User: I have a nanobody designed against a YbgC/FadM family acyl-CoA thioesterase from Cellvibrionales.

Target: MNDFDMKARVYIEDTDAGGIVYYANYLRFMERARTEFFRRLGYLKPALFNGFQFVVRDVSVRYLKPAFLDDELSISVALIGVSRFAFEMSQEIHRFDERLVIGFVKSVCVEEKNKRLTKMPNKLFELLQSHTIQ

Starting design: EVQLVESGGGLVQPGGSLRLSCAASGFTVLSNLMSWVRQAPGKGLEWIGRIIFRGSTYYNPSLQSLVTISRDNSKNTLYLQMNSLRAEDTATYYCARLSYKGPLEPDYWGQGTTVTVSS

Folding the sequences together gives this model.
Amino acid sequence: MNDFDMKARVYIEDTDAGGIVYYANYLRFMERARTEFFRRLGYLKPALFNGFQFVVRDVSVRYLKPAFLDDELSISVALIGVSRFAFEMSQEIHRFDERLVIGFVKSVCVEEKNKRLTKMPNKLFELLQSHTIQ
Amino acid sequence: EVQLVESGGGLVQPGGSLRLSCAASGFTVLSNLMSWVRQAPGKGLEWIGRIIFRGSTYYNPSLQSLVTISRDNSKNTLYLQMNSLRAEDTATYYCARLSYKGPLEPDYWGQGTTVTVSS
């Protein structure tokens, strides 16, 4: 089971003039959390070692409640599906116990130079499988 | 108050099909990660699958050819379609809501509905 979350403070740069986080900026919070998830597993900057990388293929987001300036957010990462070519994650953004945003991300593994779909390294695949939730 | 009520269990012949229902109240199925789990007599819990807010489903590889999870958001109801049932599918079937707050564990369970597969 994966129970990773990342904390982030909402700064003025994250908000619009009304003090509410601009909806697209939640994607940035989600991306940072995914980066830290891989760092925790020993992979810096989405596993760009030895000629491969992950690129986002699909994002789905449902905005339930706004985040405000100076809120402390918790951004979760849960690995919910893994194949040799892709992983899928569920992510949520909370303010304390209050759910603000729910999200889904699918990323695919590509060769760094030509961006063609490729299999992720077997050790990484097995590691991600072992962290995939049921 | 959160409640999950499973229904649709009963006696079914080998090779038969059955659709289980899970009526939810106190929260929306659409906005939650929902799961089906079963427990055969004398055995531990076995995860069947889950569905997320966008409708994607994920299954236990050993069961994926036999089951389909779906939902009806207007009725706030989760479904489990089971096909080609065998005696080993005899179990109590539960729906569950997973919590994303902290560990990803079920925070609410239904009472279960019993399926018996027998001639």

How does it sit on the target?

Model: The structures and binding effects here are computed, not measured, and may be mistaken. Numbering is sequential along each chain, with no antibody scheme.

The nanobody lies across the target's β-strands. In its CDR2, Ile52, Phe53 and Tyr58 cover a patch around target Ile80, Ile102 and Phe104, while Arg50 hydrogen-bonds to the target backbone. CDR1 meets target Arg62 and Arg99, and CDR3 reaches target Ala78, Glu92 and Asp97.

User: What do R54N and S56R do to affinity?

Model: They raise predicted affinity greatly. In CDR2, Asn54 keeps the arginine's hydrogen bond to target Ser60 but gives up contact with target Phe104. Binder Ser56 has no steady partner, whereas Arg56 lies against Phe104 and forms salt bridges with target Asp58 and Glu88. That pairing plausibly outweighs repulsion from nearby target Lys106, though the replacements share the credit. This mutant becomes the parent sequence.

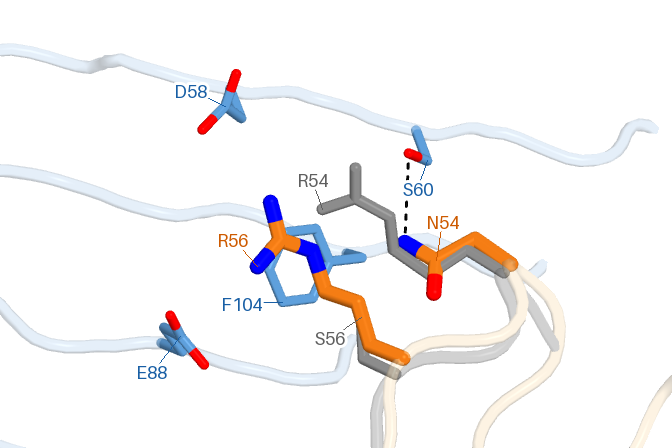
R54N and S56R, with old side chains gray, new ones orange, and target Asp58, Ser60, Glu88 and Phe104 blue. Dashes in these pictures mark polar contacts in a single prediction; the description keeps to bonds found in a majority of the models.

User: How does R56M alter recognition of the target?

Model: Predicted recognition worsens. Methionine still touches target Phe104 but cannot form the salt bridges, and binder Tyr100 also loses contacts. This single replacement suggests that the charge at position 56 matters beyond the side chain's length. Arg56 stays.

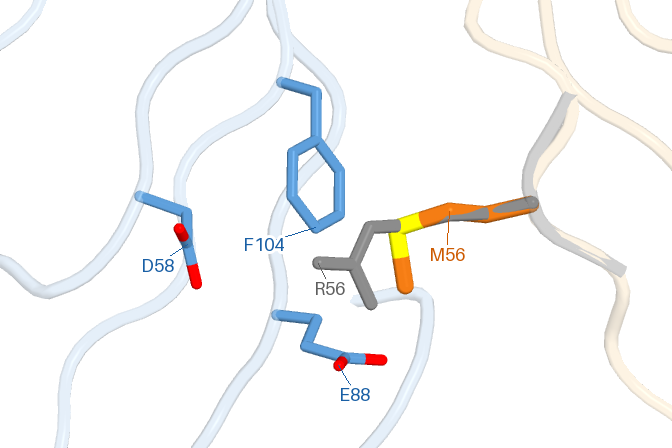
R56M beside target Asp58, Glu88 and Phe104.

User: Do N32Q and Y100D help or hurt?

Model: They hurt predicted binding badly. Gln32 in CDR1 preserves the hydrogen bond to target Arg99. In CDR3, Tyr100 rests against target Ser76, Glu92 and His94, while Asp100 hardly reaches the surface. Binder Arg50 also loses a hydrogen bond. Trading a ring for a negative charge near Glu92 may be costly, but the two effects are not separated. The parent sequence stands.

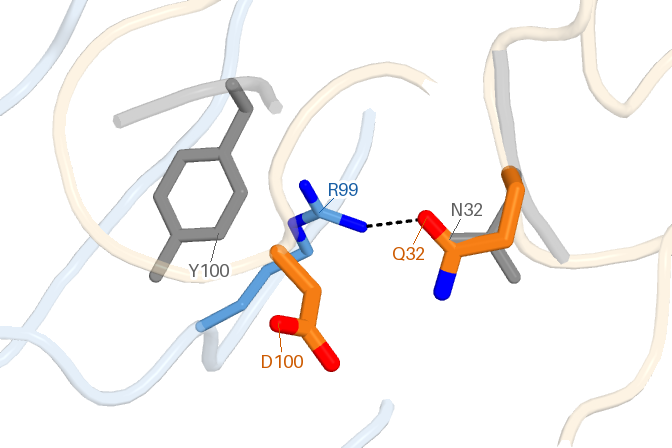
Y100D and N32Q with target Arg99, the old binder laid onto the new pose.

User: Do S31K and P103F make a better or a worse binder?

Model: A worse one, by prediction. Lys31 in CDR1 keeps the backbone hydrogen bond to target Arg99 and adds contact with target Leu64. Phe103 in CDR3 exchanges proline's contact with target Met1 for Asn2, Asp3, Phe4 and Ala78. However, binder Tyr100 comes away from target His94, so the added contacts may come at the expense of the loop's fit. Neither replacement is kept.

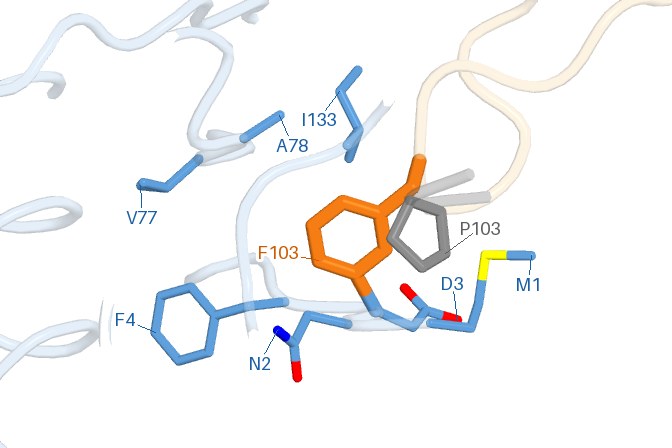
P103F among target Met1, Asn2, Asp3, Phe4 and Ala78.

User: True or false: relative to the parent sequence, L30N with G102H favors binding.

Model: True, predicted binding improves. In CDR1, Leu30's packing against target Arg62 gives way to a hydrogen bond from Asn30's backbone, and neighboring Ser31 bonds to that arginine too. In CDR3, His102 only grazes target Asp3, losing glycine's backbone bond to target Asn2, and Tyr100 loses its bond to target His94. The polar contacts at Arg62 could explain the gain, although neither replacement is isolated. Both enter the parent sequence.

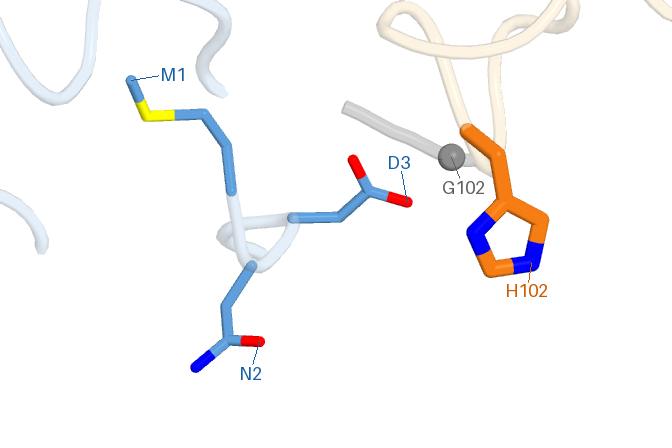
G102H near target Met1, Asn2 and Asp3.

User: What happens to affinity with K101Y and H102R?

Model: It is predicted to fall. In CDR3, Lys101's salt bridge with target Asp97 disappears, while Tyr101 hydrogen-bonds to target Ser74 and leans on target His94. Arg102 finds no lasting partner in place of histidine's light touch. The new contacts apparently do not repay what is lost, and the parent sequence is retained.

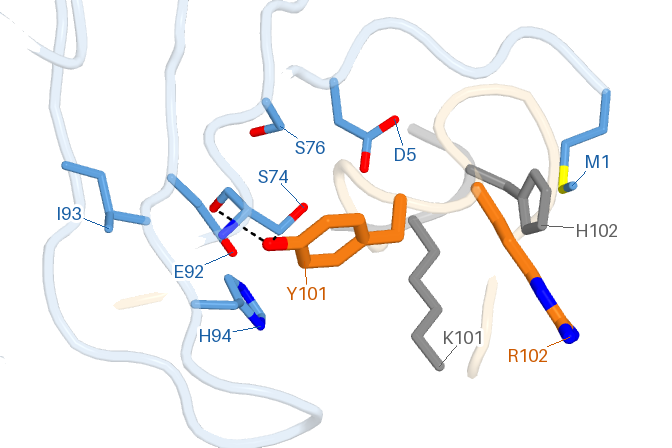
K101Y and H102R with target Asp5, Ser74, Glu92 and His94.

User: How do S31Y and K101L change recognition?

Model: Modelled recognition worsens. Binder Tyr31 lies against target Arg62 and Leu64 but lacks serine's hydrogen bond to Arg62. Binder Leu101 still touches target Asp97, without lysine's complementary charge. Both exchange a polar interaction for simple packing, which may suit these charged partners less well. Neither carries forward.

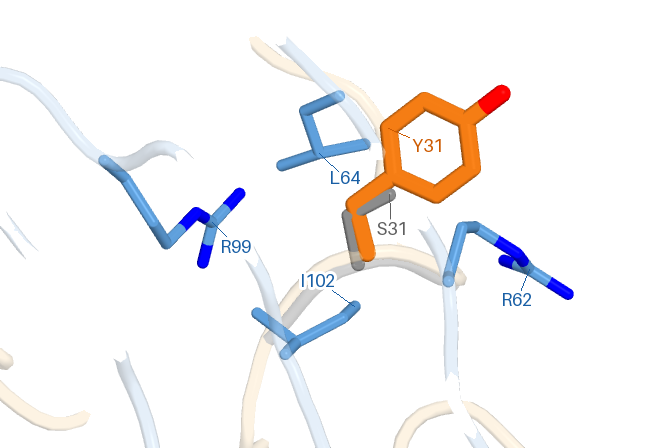
S31Y beside target Arg62, Leu64, Arg99 and Ile102.

User: Does N32D with Y100S help or hurt?

Model: Neither; predicted binding is about the same. Binder Asp32 turns a marginal contact with target Arg99 into a salt bridge. Binder Ser100 barely reaches target Glu92 and His94, where tyrosine packs, and loses the hydrogen bond to target Asp97. Binder His102 also settles against target Asp3. Gains and losses may cancel, and the parent sequence is unchanged.

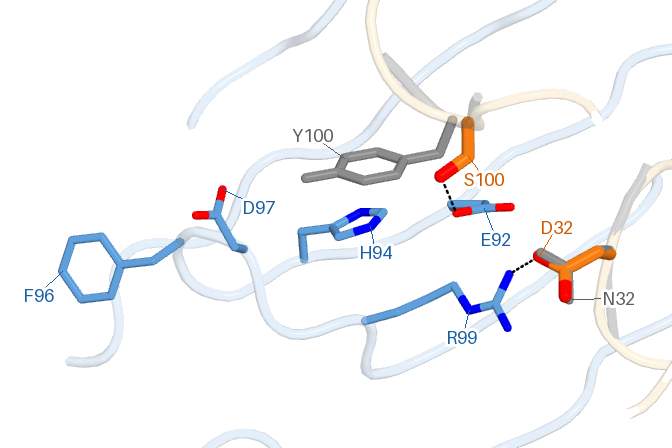
Y100S and N32D with target Glu92, His94, Asp97 and Arg99.

User: Is the mutant with I52G and F53E a better or a worse binder?

Model: It is predicted to be far worse. In the parent sequence, Ile52 touches target Ile80 and Phe104, and Phe53 spans target Ser60 to Arg62 and Ile102 to Phe104. The mutant cannot be placed reliably, so its contacts are unknown. Removing one hydrophobic side chain and charging the other probably dismantles the center of the interface. Ile52 and Phe53 stay.

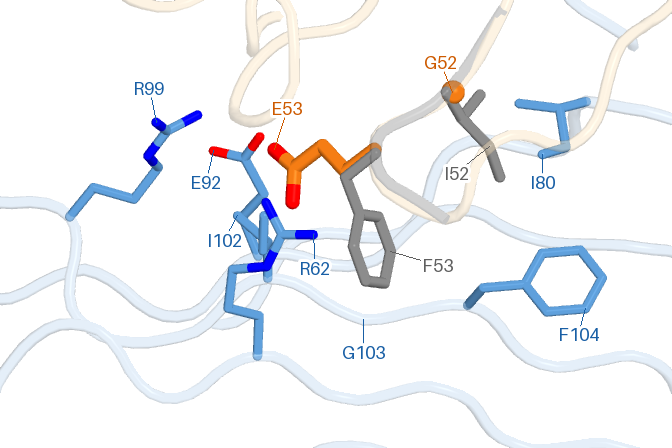
F53E and I52G laid onto the earlier design's pose, with target Arg62, Ile80, Ile102 and Phe104.

User: True or false: N30W with P103N favors binding over the parent sequence.

Model: False; binding is expected to stay comparable. Binder Trp30 keeps the backbone hydrogen bond to target Arg62 and adds packing there, but binder Ser31 loses its bond to that residue. Binder Asn103 trades proline's contact with target Ile133 for contact with target Asp3 and a hydrogen bond to the backbone of target Met1. It looks like an even exchange, and neither is adopted.

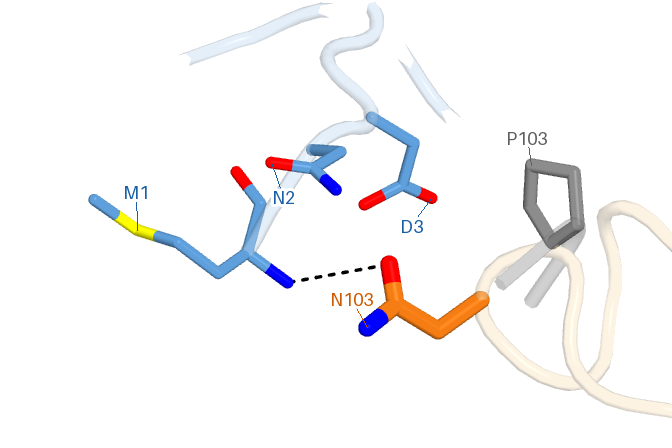
P103N with target Met1, Asn2 and Asp3, the old binder superposed on the new pose.

User: What do N54R and P103Y do to affinity?

Model: They lower computed affinity sharply. Binder Arg54 still bonds to target Ser60 and now touches target Phe104, but binder Arg56 loses its salt bridge with target Asp58. Binder Tyr103 meets target Asp3 instead of Ile133. Two nearby arginines may interfere with each other, though losing the loop-stiffening proline could also contribute. The parent sequence stands.

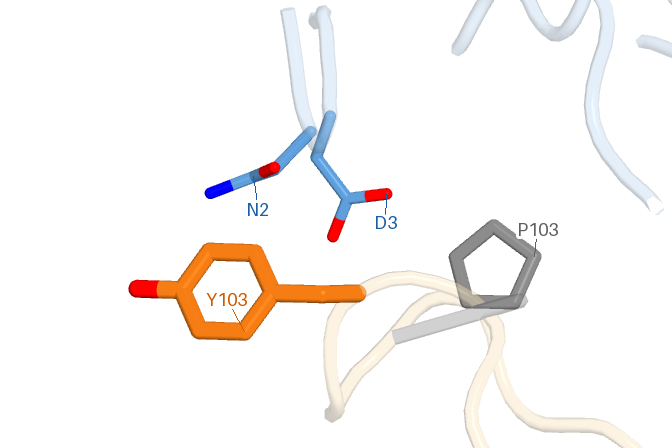
P103Y with target Asn2 and Asp3, the old binder laid onto the new pose.

User: How does F53Y alter recognition?

Model: Recognition worsens in the prediction. Binder Tyr53 keeps most of the ring's contacts and adds hydrogen bonds to target Ser60 and the backbone of target Phe104. Yet it no longer packs against target Ser60 and Val61, and binder Asn54 also loses packing at Ser60. Burying a hydroxyl means stripping away its water, and the new bonds may not cover that cost and the altered fit. Phe53 remains.

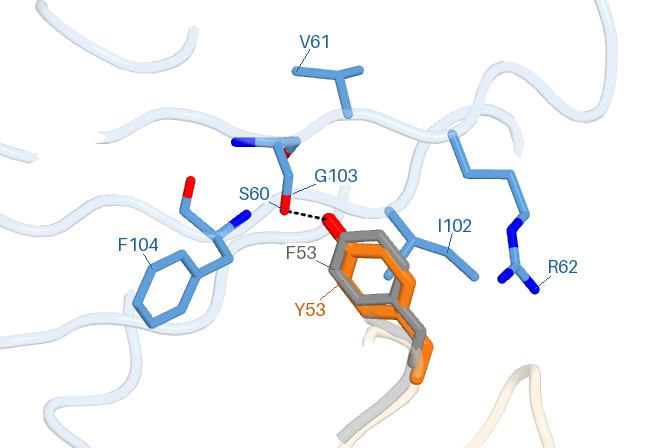
F53Y among target Ser60, Val61, Arg62, Ile102, Gly103 and Phe104.

User: Do I52Y and L104W help or hurt?

Model: They hurt modelled binding severely. Binder Tyr52 retains contact with target Ile80 and Phe104 and adds a hydrogen bond to target Ser90. Trp104 in CDR3 keeps leucine's contact with target Ile133 and also reaches target Asn2. These contacts do not explain the drop, though excess bulk is one possibility. Neither replacement is kept.

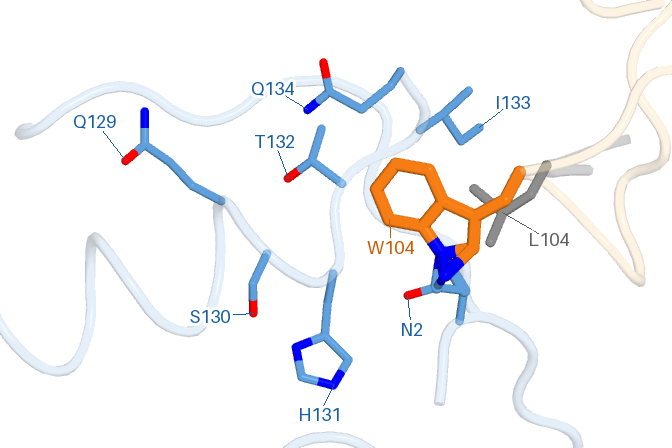
L104W near target Asn2, His131, Ile133 and Gln134.

User: Do N32Q and Y58V give a better or a worse binder?

Model: A worse binder is predicted. Binder Gln32, like asparagine here, only brushes target Arg99. Binder Val58 still touches target Ile80 but loses tyrosine's reach to target Gly81 and Glu88, including the hydrogen bond to Glu88. The pose shifts, with binder His102 gaining contacts and binder Arg50 losing some. Tyr58 may therefore help set the orientation, although it is not changed alone. The parent sequence is retained.

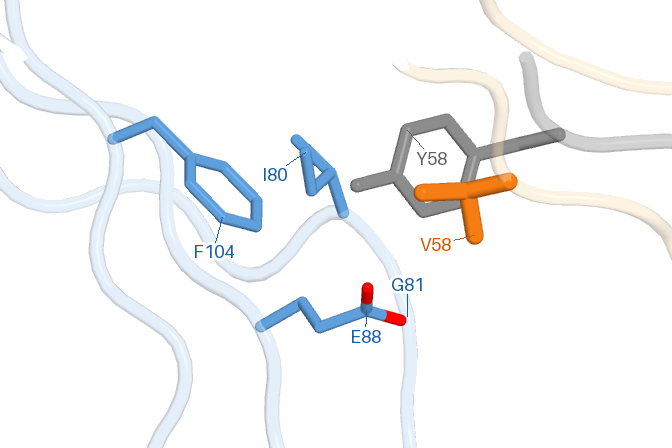
Y58V beside target Ile80, Gly81, Glu88 and Phe104.

User: True or false: relative to the parent sequence, Y100F favors binding.

Model: True, predicted binding improves. Binder Tyr100 touches target Glu92 and His94 and hydrogen-bonds to target Asp97. Phe100 instead lies across target Ser76, Ala78, Ser90 and Glu92. Without the hydroxyl, the ring seems free to settle on the strands, enough to offset losing the salt bridge from binder Lys101 to Asp97. This mutant becomes the parent sequence.

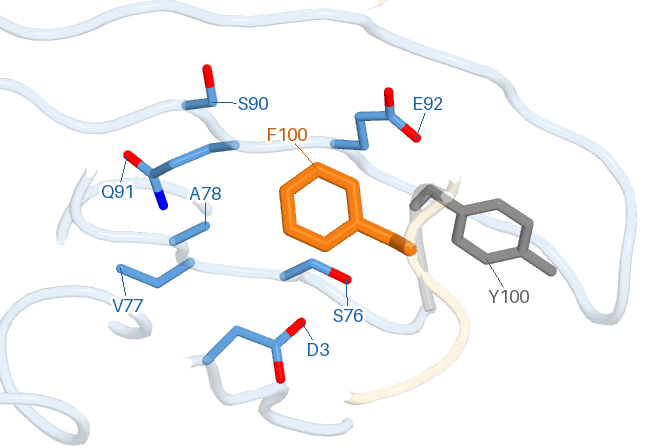
Y100F with target Ser76, Ala78, Ser90 and Glu92.

User: Which design ranks highest overall?

Model: The one carrying L30N, R54N, S56R, Y100F and G102H. Its predicted binding is far better than the starting design's, and its interface is modelled with confidence.

Final design: EVQLVESGGGLVQPGGSLRLSCAASGFTVNSNLMSWVRQAPGKGLEWIGRIIFNGRTYYNPSLQSLVTISRDNSKNTLYLQMNSLRAEDTATYYCARLSFKHPLEPDYWGQGTTVTVSS

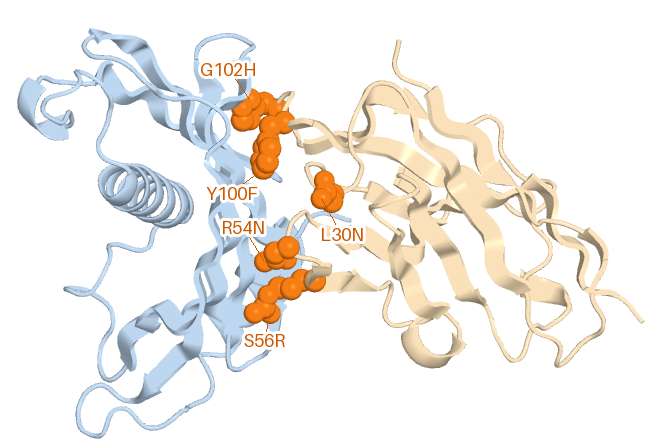
The final complex, with the target pale blue, the binder pale orange, and side chains that differ from the start as orange spheres.

User: What does this target want from a binder?

Model: The predictions favor a closely fitted hydrophobic center in CDR2, with Ile52, Phe53 and Tyr58 covering the area around target Ile80 and Phe104. Polar binder residues surround it: Arg50 bonds to the target backbone, Asn54 to target Ser60, and positively charged Arg56 pairs with target Asp58. In CDR1, Asn30 and Ser31 offer hydrogen bonds to target Arg62. In CDR3, phenylalanine is favored over tyrosine at position 100.

They disfavor a hydroxyl on binder Phe53 and neutral methionine at 56. Less certainly, since the evidence comes from paired replacements, they disfavor glycine or tyrosine at binder position 52, acids at 53 or 100, arginine at 54 beside Arg56, valine at 58, large residues at 31, aromatics at 103 or 104, and replacing Lys101. Extra contacts alone are a poor guide, as several mutants gain them while predicted binding falls.